Tuning a minibinder against an SDR family oxidoreductase

The target is an SDR family NAD(P)-dependent oxidoreductase from Lactobacillales.

Target sequence: MIKSVLIIGPGSIDGLGMEIAKVFGNKGFKILTLSRNVEKLQKFKDSLAKENIHNAYWVSDIKNKQAVNQCLAEIIVLHDIELVVFNVSVRQPDDIIELSSEDLLSSLETNATSVQNFINPLVPHLKKNSGAIITTGGGLGINPDYHKATLSIDKSVLRLITFLLHDQLQSVGVFVGTITVSATIKRNTQSDPAKIAPLYWEMFLNRKNKELLFEG

Starting binder sequence: MSEIRRYRVKIALRTDDGVELLEEFDEDLRVDDVLSMSVERPPDPDEGFASIPVGDDASIVIGFRLL

Structure prediction before any mutation:
């Protein structure tokens, strides 16, 4: 039976989400993707198809719980999800003293707390499949930078949510962990997404540490 | 005659709170029936999907995946 990986926020074809998809796709997994940008999803799908990786996408705003539930209902009844990767990052430079409460709350929802919209519908199915959740973290969640205020705060919150889920869900056999990337992801460097993506496979196989650090 | 293939069938309840899997089983189904039951999707003999409203805020959803 073919198992699937659900990547929430796959991003562009030259980014980390694509390399994660290739690592798992080349292991025989079907790649399922979800985000709000249909043009990016179509390019992502076409790129995977060129490598003979089975894949499908759904379009949803991850902040809209009803839209997410509708997509997840379809995904759950059609696929056996063994891994969920939460790979959402909307970045903008900002200074903490200029960051409004409203802008922070908006970015925090997108980059961190929206993961909660996936927990209730997916955990029962992950339990049945002996599945896992992996979030894409950032080193700013450990070592914040006041010139990158939203990302520092958002990655800190996502890391905390990941650790709380790790502790609570271990009793029901669902592993939750984070890959914490402490480098600017850039192709043809030591921080190439192709060098980061294998850590997701390592964490999926080993299911020991709730956090693996990539430092470049 | 319509081809009969083996499908994995999953039935779930979607509510405002989430998605609860109710049943999962394998069944021999006519491909034409799977195609005719697929709604809100392009026809695909490998994957069929139906959604049936129940009550005010819920739906029964059914997925058909070719084995």
């Amino acid at each position: 039976m073919i198992k699937s990986v659900l990547i929430i926020g796959p991003g562009s074809i030259d980014g980390l989400g694509m390399e994660i998809a290739k690592v798992f796709g080349n292991k025989g997994f079907k790649i399922l993707t979800l985000s709000r940008n249909v043009e990016k999803l179509q390019k992502f799908k076409d790129s995977l198809a060129k490598e003979n990786i089975h894949n499908a996408y759904w379009v949803s705003d991850i902040k809209n719980k009803q839209a997410v539930n509708q997509c997840l209902a379809e995904i759950i009844v059609l696929h056996d999800i063994e891994l969920v990767v939460f790979n959402v990052s909307v970045r903008q430079p900002d200074d903490i003293i200029e960051l409004s409460s409203e802008d922070l709350l908006s970015s925090l929802e997108t980059n961190a707390t929206s993961v909660q919209n996936f927990i209730n519908p997916l955990v029962p199915h992950l339990k049945k499949n002996s599945g896992a959740i992996i979030t894409t973290g950032g080193g700013l969640g450990i070592n914040p930078d006041y010139h990158k205020a939203t990302l520092s705060i958002d990655k800190s919150v996502l890391r905390l949510i990941t650790f709380l889920l790790h502790d609570q869900l271990q009793s029901v056999g669902v592993f939750v962990g984070t890959i914490t990337v402490s480098a600017t992801i850039k192709r043809n460097t030591q921080s190439d997404p192709a060098k980061i993506a294998p850590l997701y496979w390592e964490m999926f196989l080993n299911r020991k540490n709730k956090e693996l650090l990539f430092e470049g | 005659m319509s081809e009969i293939r083996r499908y994995r069938v999953k039935i779930a309840l979607r509510t405002d709170d989430g998605v609860e899997l109710l049943e999962e089983f394998d069944e021999d189904l006519r491909v034409d029936d799977v195609l005719s039951m697929s709604v809100e999707r392009p026809p695909d003999p490998d994957e069929g999907f139906a959604s049936i409203p129940v009550g005010d805020d819920a739906s029964i959803v059914i997925g058909f995946r070719l084995l």

Every structure and binding effect described here is a computed prediction, not a measurement.

The first step is Val19Tyr/Glu24Ala, and predicted binding deteriorates sharply relative to the starting design. Both positions lie in the binder's second strand. Val19 rests against the target's Ala73, Ile76 and Pro121, and the bulkier tyrosine loses Ala73. Alanine at 24 gives up a salt bridge to the target's Lys128. Either change could be responsible, and the starting design remains the baseline.

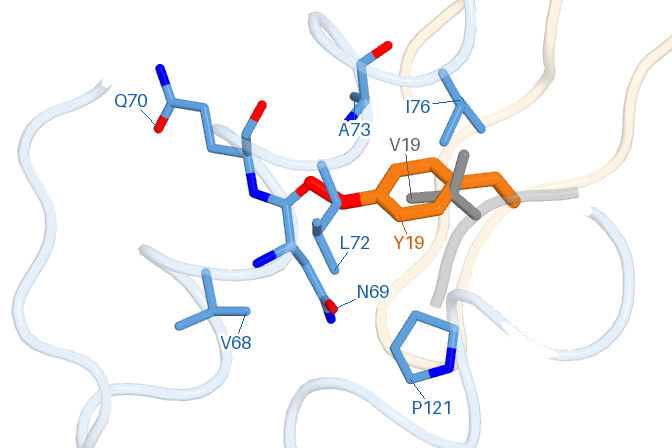
Val19Tyr near the target's Ala73, Ile76 and Pro121, with the old side chain in gray, the new one in orange and target residues in blue. Dashes in these pictures mark polar contacts in a single prediction; the description keeps to bonds found in a majority of the models.

The Leu67Met variant brings no predicted gain or loss. Leucine at the binder's tail only grazes the target's Met1, and methionine makes no lasting contact. Little seems to be at stake here, and leucine stays.

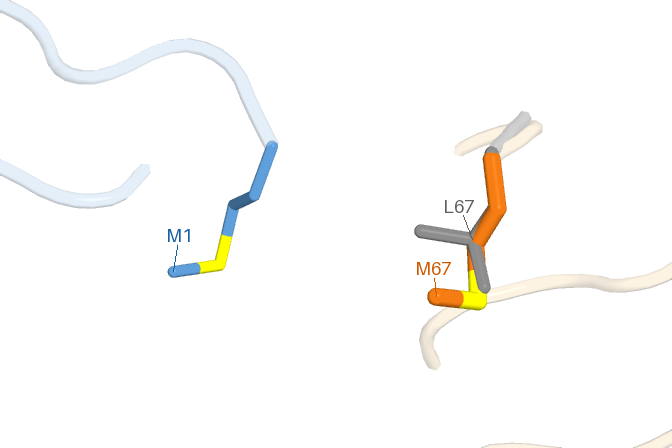
Leu67Met beside the target's Met1.

After Glu24Lys/Phe49Glu, predicted binding is reduced. Lysine at 24 forfeits the salt bridge to the target's Lys128. In the third strand, Phe49 lies against the target's Glu74 and Val77, whereas glutamate loses Val77 and puts a negative charge next to Glu74. Both changes look electrostatically unfavorable, and neither is kept.

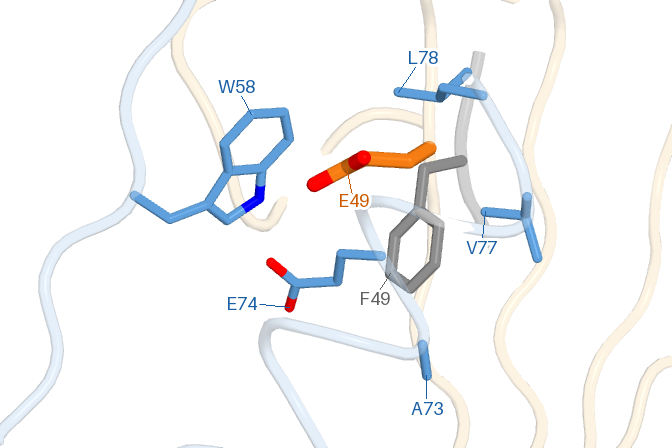
Phe49Glu with the target's Glu74, Val77 and Leu78.

Introduced into this binder, Lys10Arg/Pro42Gly is a predicted improvement. In the first strand, arginine does what lysine did: it hydrogen-bonds to the backbone of the target's Ile76 and His79, leans on Val77 and forms a salt bridge with Asp80. Its broad guanidinium group may serve these partners better, despite approaching the target's positive Lys128. Loop position 42 has no stable contact before or after, though glycine may let the loop relax. The pair becomes the new baseline.

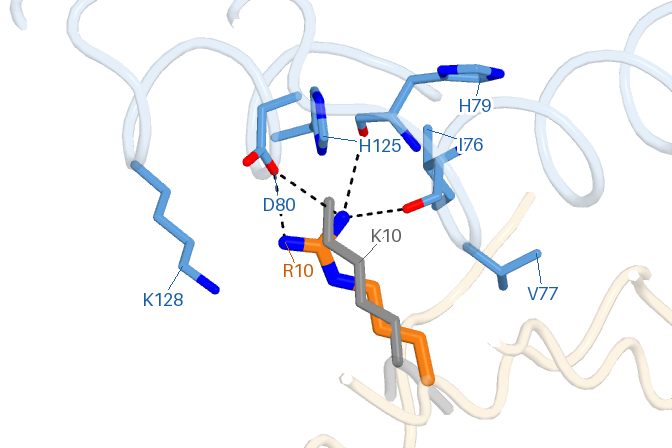
Lys10Arg among the target's Ile76, Val77, His79, Asp80 and Lys128.

The model suggests that Asp17Glu leaves affinity about where it was. This binder loop residue skims the target's Lys65 and Asn69, and the longer glutamate also brushes Asn120 without forming a firm interaction. The baseline keeps aspartate.

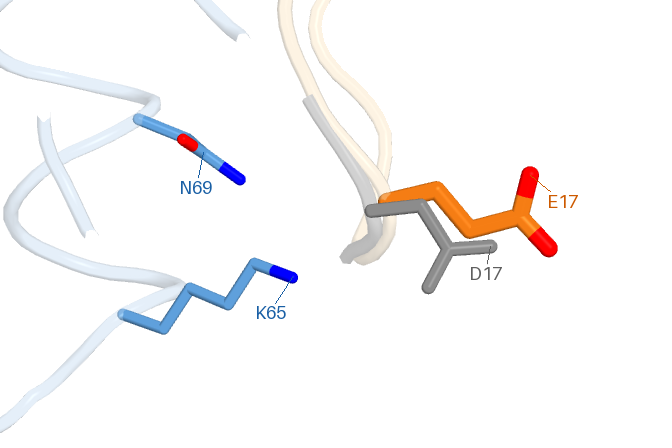
Asp17Glu near the target's Lys65 and Asn69.

With Arg10Glu, the binder is predicted to bind far less tightly. Glutamate still touches the target's Val77, but it cannot donate hydrogen bonds to the backbone of Ile76 and His79, and the salt bridge to Asp80 disappears. This site appears to need a positively charged donor, so arginine stays.

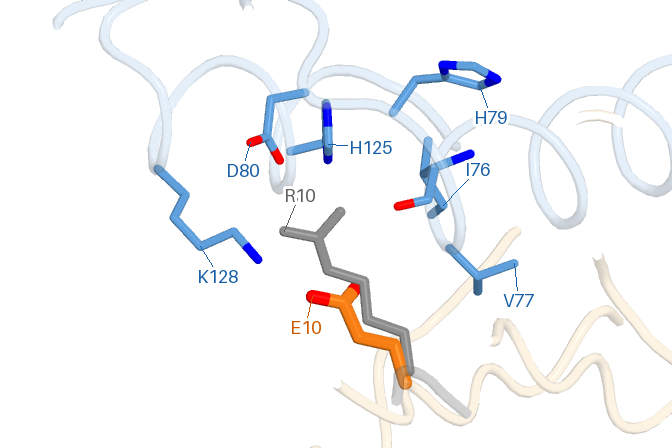
Arg10Glu with the target's Ile76, Val77, His79 and Asp80.

For Asp17Tyr, predicted binding is essentially unchanged. Even a large aromatic ring makes only glancing contact with the target's Lys65, Asn69 and Asn120. Together with the glutamate result, this suggests a tolerant position at the rim of the interface. The mutation is not adopted.

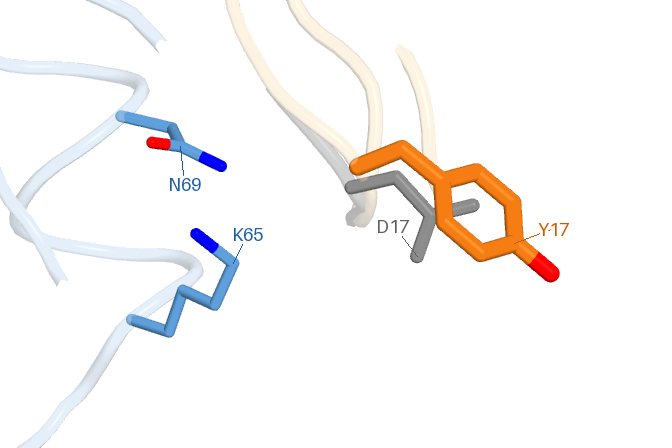
Asp17Tyr near the target's Lys65 and Asn69.

The Arg10Lys variant is predicted to bind worse and is dropped. Lysine retains the bonds to the target's Ile76, His79 and Asp80, so the contacts at this position do not explain the difference, although a few elsewhere fade, including that of the binder's Val19 with Ile76. Because Gly42 is still present, this reversal shows that arginine has a predicted benefit of its own. Sharing a charge does not make two residues interchangeable.

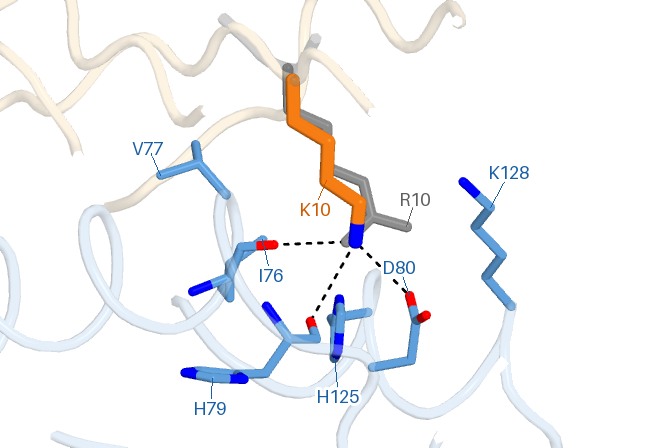
Arg10Lys with the target's Ile76, Val77, His79 and Asp80.

Predicted binding falls steeply after Arg10Lys/Ala12Tyr. The model finds no reliable placement for the binder, so the new contacts cannot be read. Lysine alone was less damaging, which points to the tyrosine as an added burden. Ala12 sits in the first strand just within reach of the target's Val77, probably with too little room for a ring. The baseline stands.

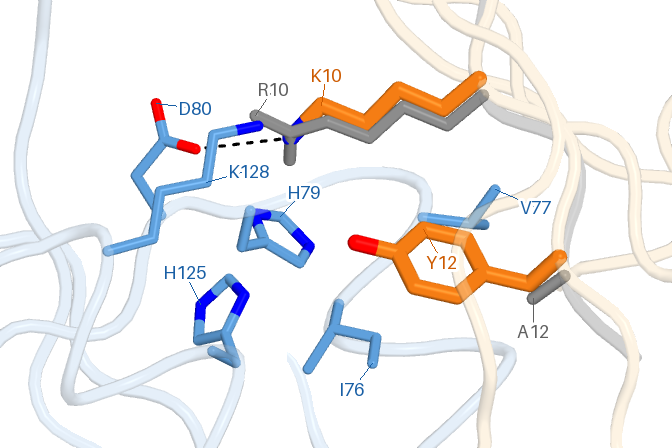
Arg10Lys/Ala12Tyr with the target's Ile76, Val77, His79 and Asp80.

Arg14Glu is a setback for predicted binding. Arg14, further along the first strand, lies across Asn69, Gln70 and Ala73 of a target helix and hydrogen-bonds to Gln70. Glutamate keeps the packing but loses that bond, and the binder's Ser59 also lets go of Gln70. A negative charge may be a poor match for this patch, and the mutation is discarded.

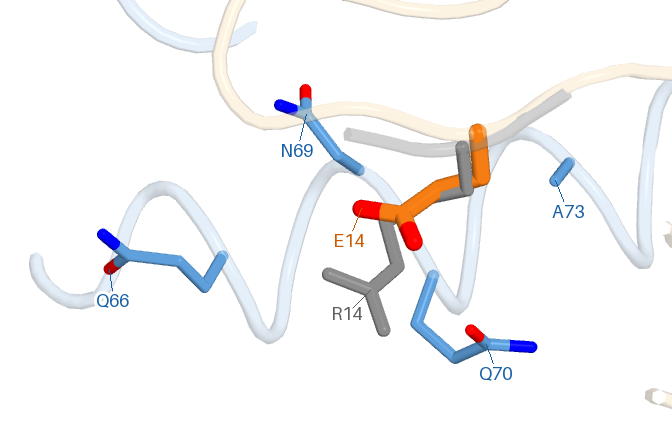
Arg14Glu against the target's Asn69, Gln70 and Ala73.

It would seem from the prediction that Phe64Tyr/Arg65Phe leaves affinity lower. In the binder's fourth strand, position 64 only grazes the target's Leu78 with either ring. Arg65 does much more, packing against the target's Met1 and Leu78, hydrogen-bonding to the backbone of Ile2 and Leu78, and pairing with Asp80. Phenylalanine retains only the Met1 contact. The lost polar bonds are the likelier cause, though the mutations are not tested separately, and neither is kept.

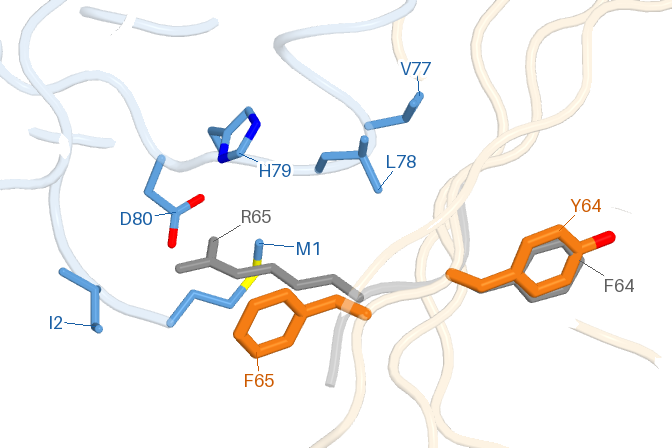
Phe64Tyr/Arg65Phe with the target's Met1, Ile2, Leu78 and Asp80.

With Arg14Val, the binder is predicted to bind more tightly. The contacts do not explain this: valine touches only the target's Asn69, giving up Gln70 and Ala73, and the binder's Asp16 loses its hydrogen bonds to Gln66 and Asn69. One possibility is that a compact, beta-branched residue steadies the strand better than flexible arginine or glutamate. The Gln70 bond is evidently dispensable, so its loss alone is unlikely to account for the glutamate result. Val14 joins the baseline.

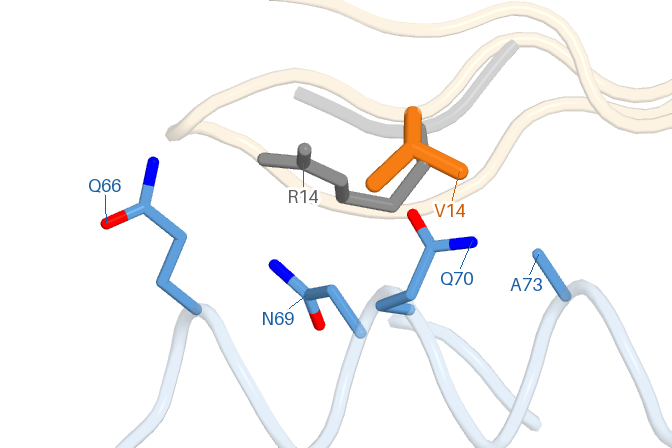
Arg14Val against the target's Asn69, Gln70 and Ala73.

For Gly18Tyr/Gly63Asp, predicted binding deteriorates severely, and no dependable model of the complex emerges. Gly18, in the second strand, lies near the target's Asn69 and Asn120, while Gly63, in the fourth, lies near Val77 and Leu78. Aspartate would bring a charge toward those hydrophobic residues, and replacing either glycine could crowd the interface or strain the fold. Both glycines stay.

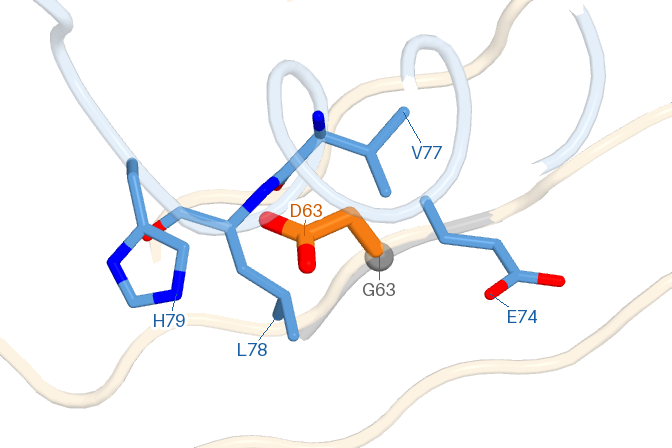
Gly63Asp near the target's Val77 and Leu78, with the variant laid onto the earlier design's pose.

The Arg8Pro/Arg41Pro variant is predicted to bind much worse and is set aside. Pro8 sits more firmly on the target's Met1 than arginine did, but proline lacks a backbone amide hydrogen and may disrupt the first strand. In the loop, position 41 loses its contact with the target's Trp58, and the binder's Pro43 shifts from His54 to Trp58. The binder's Ser51 and Ser59 both release the target's Gln70, suggesting a wider disturbance.

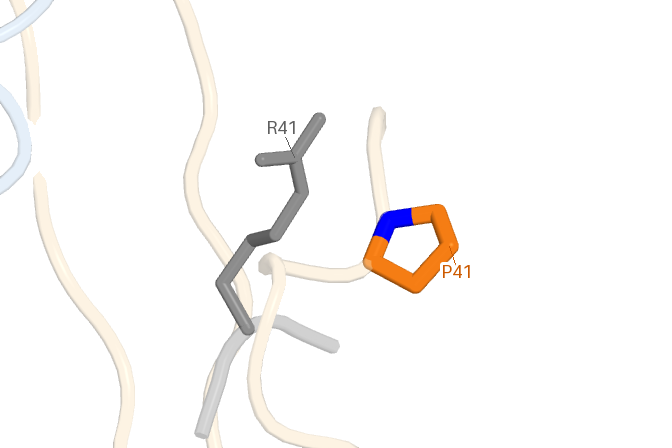
Arg41Pro, with the old binder laid onto the new pose and no target residue close enough to be drawn.

After Glu40His/Arg41Pro, predicted binding improves. Loop position 40 has no lasting target contact with either residue. This time Pro41 keeps arginine's contact with the target's Trp58 and adds Leu78, a hydrophobic pairing that suits its compact ring. Proline is therefore acceptable at 41, which casts suspicion on Pro8 in the previous step, although His40 may also help. Both mutations enter the baseline.

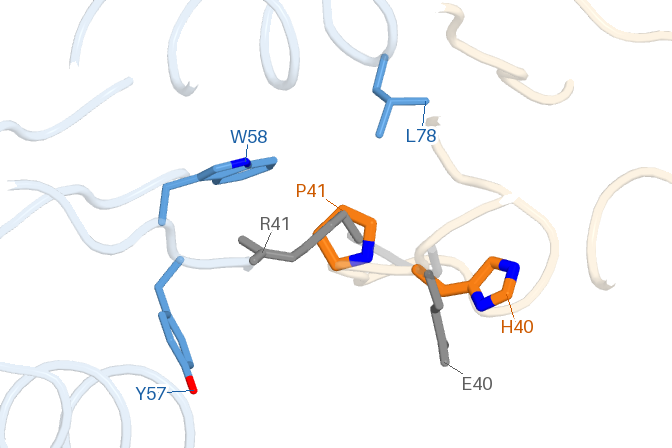
Glu40His/Arg41Pro with the target's Tyr57, Trp58 and Leu78.

Introduced next, Gly42His is a major setback for predicted binding. Glycine sits lightly against the target's Asn55, Ala56 and His79, while histidine finds no stable partner. Its binder neighbors come away too, with Pro41 leaving the target's Trp58 and Leu78, and Pro43 leaving His54. The loop probably relies on glycine's small size or backbone freedom to lie against the target, so Gly42 stays.

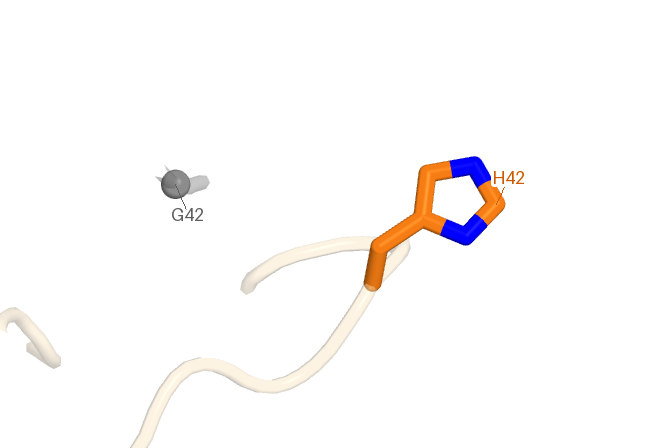
Gly42His, with the old binder laid onto the new pose and no target residue close enough to be drawn.

The prediction indicates that Arg10Trp leaves affinity far lower, and the binder can no longer be placed with confidence. Tryptophan is bulky and neutral, so it cannot replace arginine's salt bridge to the target's Asp80 and is unlikely to reproduce its bonds to the backbone of Ile76 and His79. Arginine is retained.

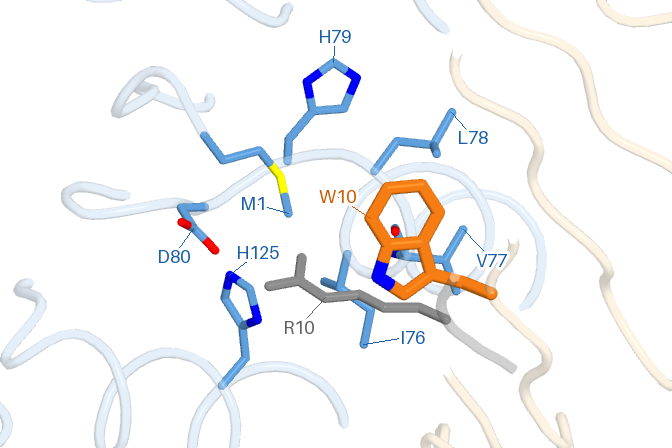
Arg10Trp with the target's Ile76, Val77, His79 and Asp80.

The best design carries Lys10Arg/Arg14Val/Glu40His/Arg41Pro/Pro42Gly. It is predicted to bind far better than the starting design, with a confidently modelled interface.

Final binder sequence: MSEIRRYRVRIALVTDDGVELLEEFDEDLRVDDVLSMSVHPGPDPDEGFASIPVGDDASIVIGFRLL

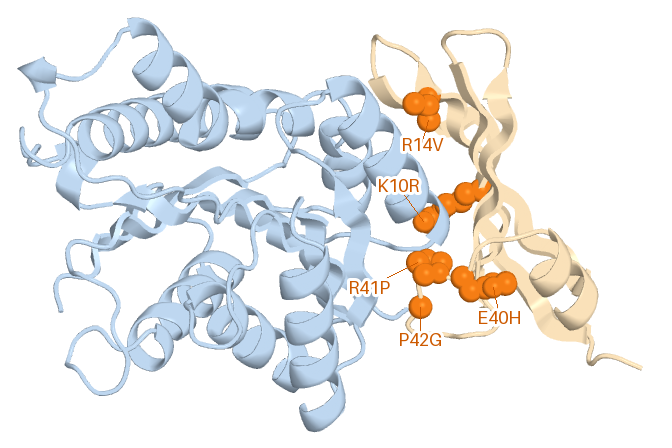
The final complex, with the target in pale blue, the binder in pale orange and side chains that differ from the start as orange spheres.

Against this target, the predictions favor a binder that lays its strands along the helix running from Asn69 to Leu78 and anchors itself at the loop that follows. The clearest preference is for arginine at binder position 10, engaging the target's Asp80 and the backbone of Ile76 and His79. Lysine does less well, and glutamate and tryptophan do far worse. The binder's Arg65 also pairs with Asp80, and its Glu24 with the target's Lys128. Both look worth keeping, though they were changed only alongside other residues.

Along the helix, the predictions favor valine at binder position 14 over arginine or glutamate. The binder's Val19, Phe49 and Val61 supply hydrophobic packing, its Ser51 and Ser59 hydrogen-bond to the target's Gln70, and its Thr15 backbone bonds to Asn69. In the binder's loop, the favored arrangement is Pro41 against the target's Trp58 and Leu78, followed by Gly42 and Pro43. Binder positions 17 and 67 tolerate the changes tried but gain nothing from them.

The predictions argue against an acidic residue at binder position 10 or 14 and against histidine at 42. More tentatively, since the evidence comes from paired mutations, they discourage an acid facing the target's Glu74 or its Val77 and Leu78, large rings at binder positions 12, 18 and 19, and proline within the first strand.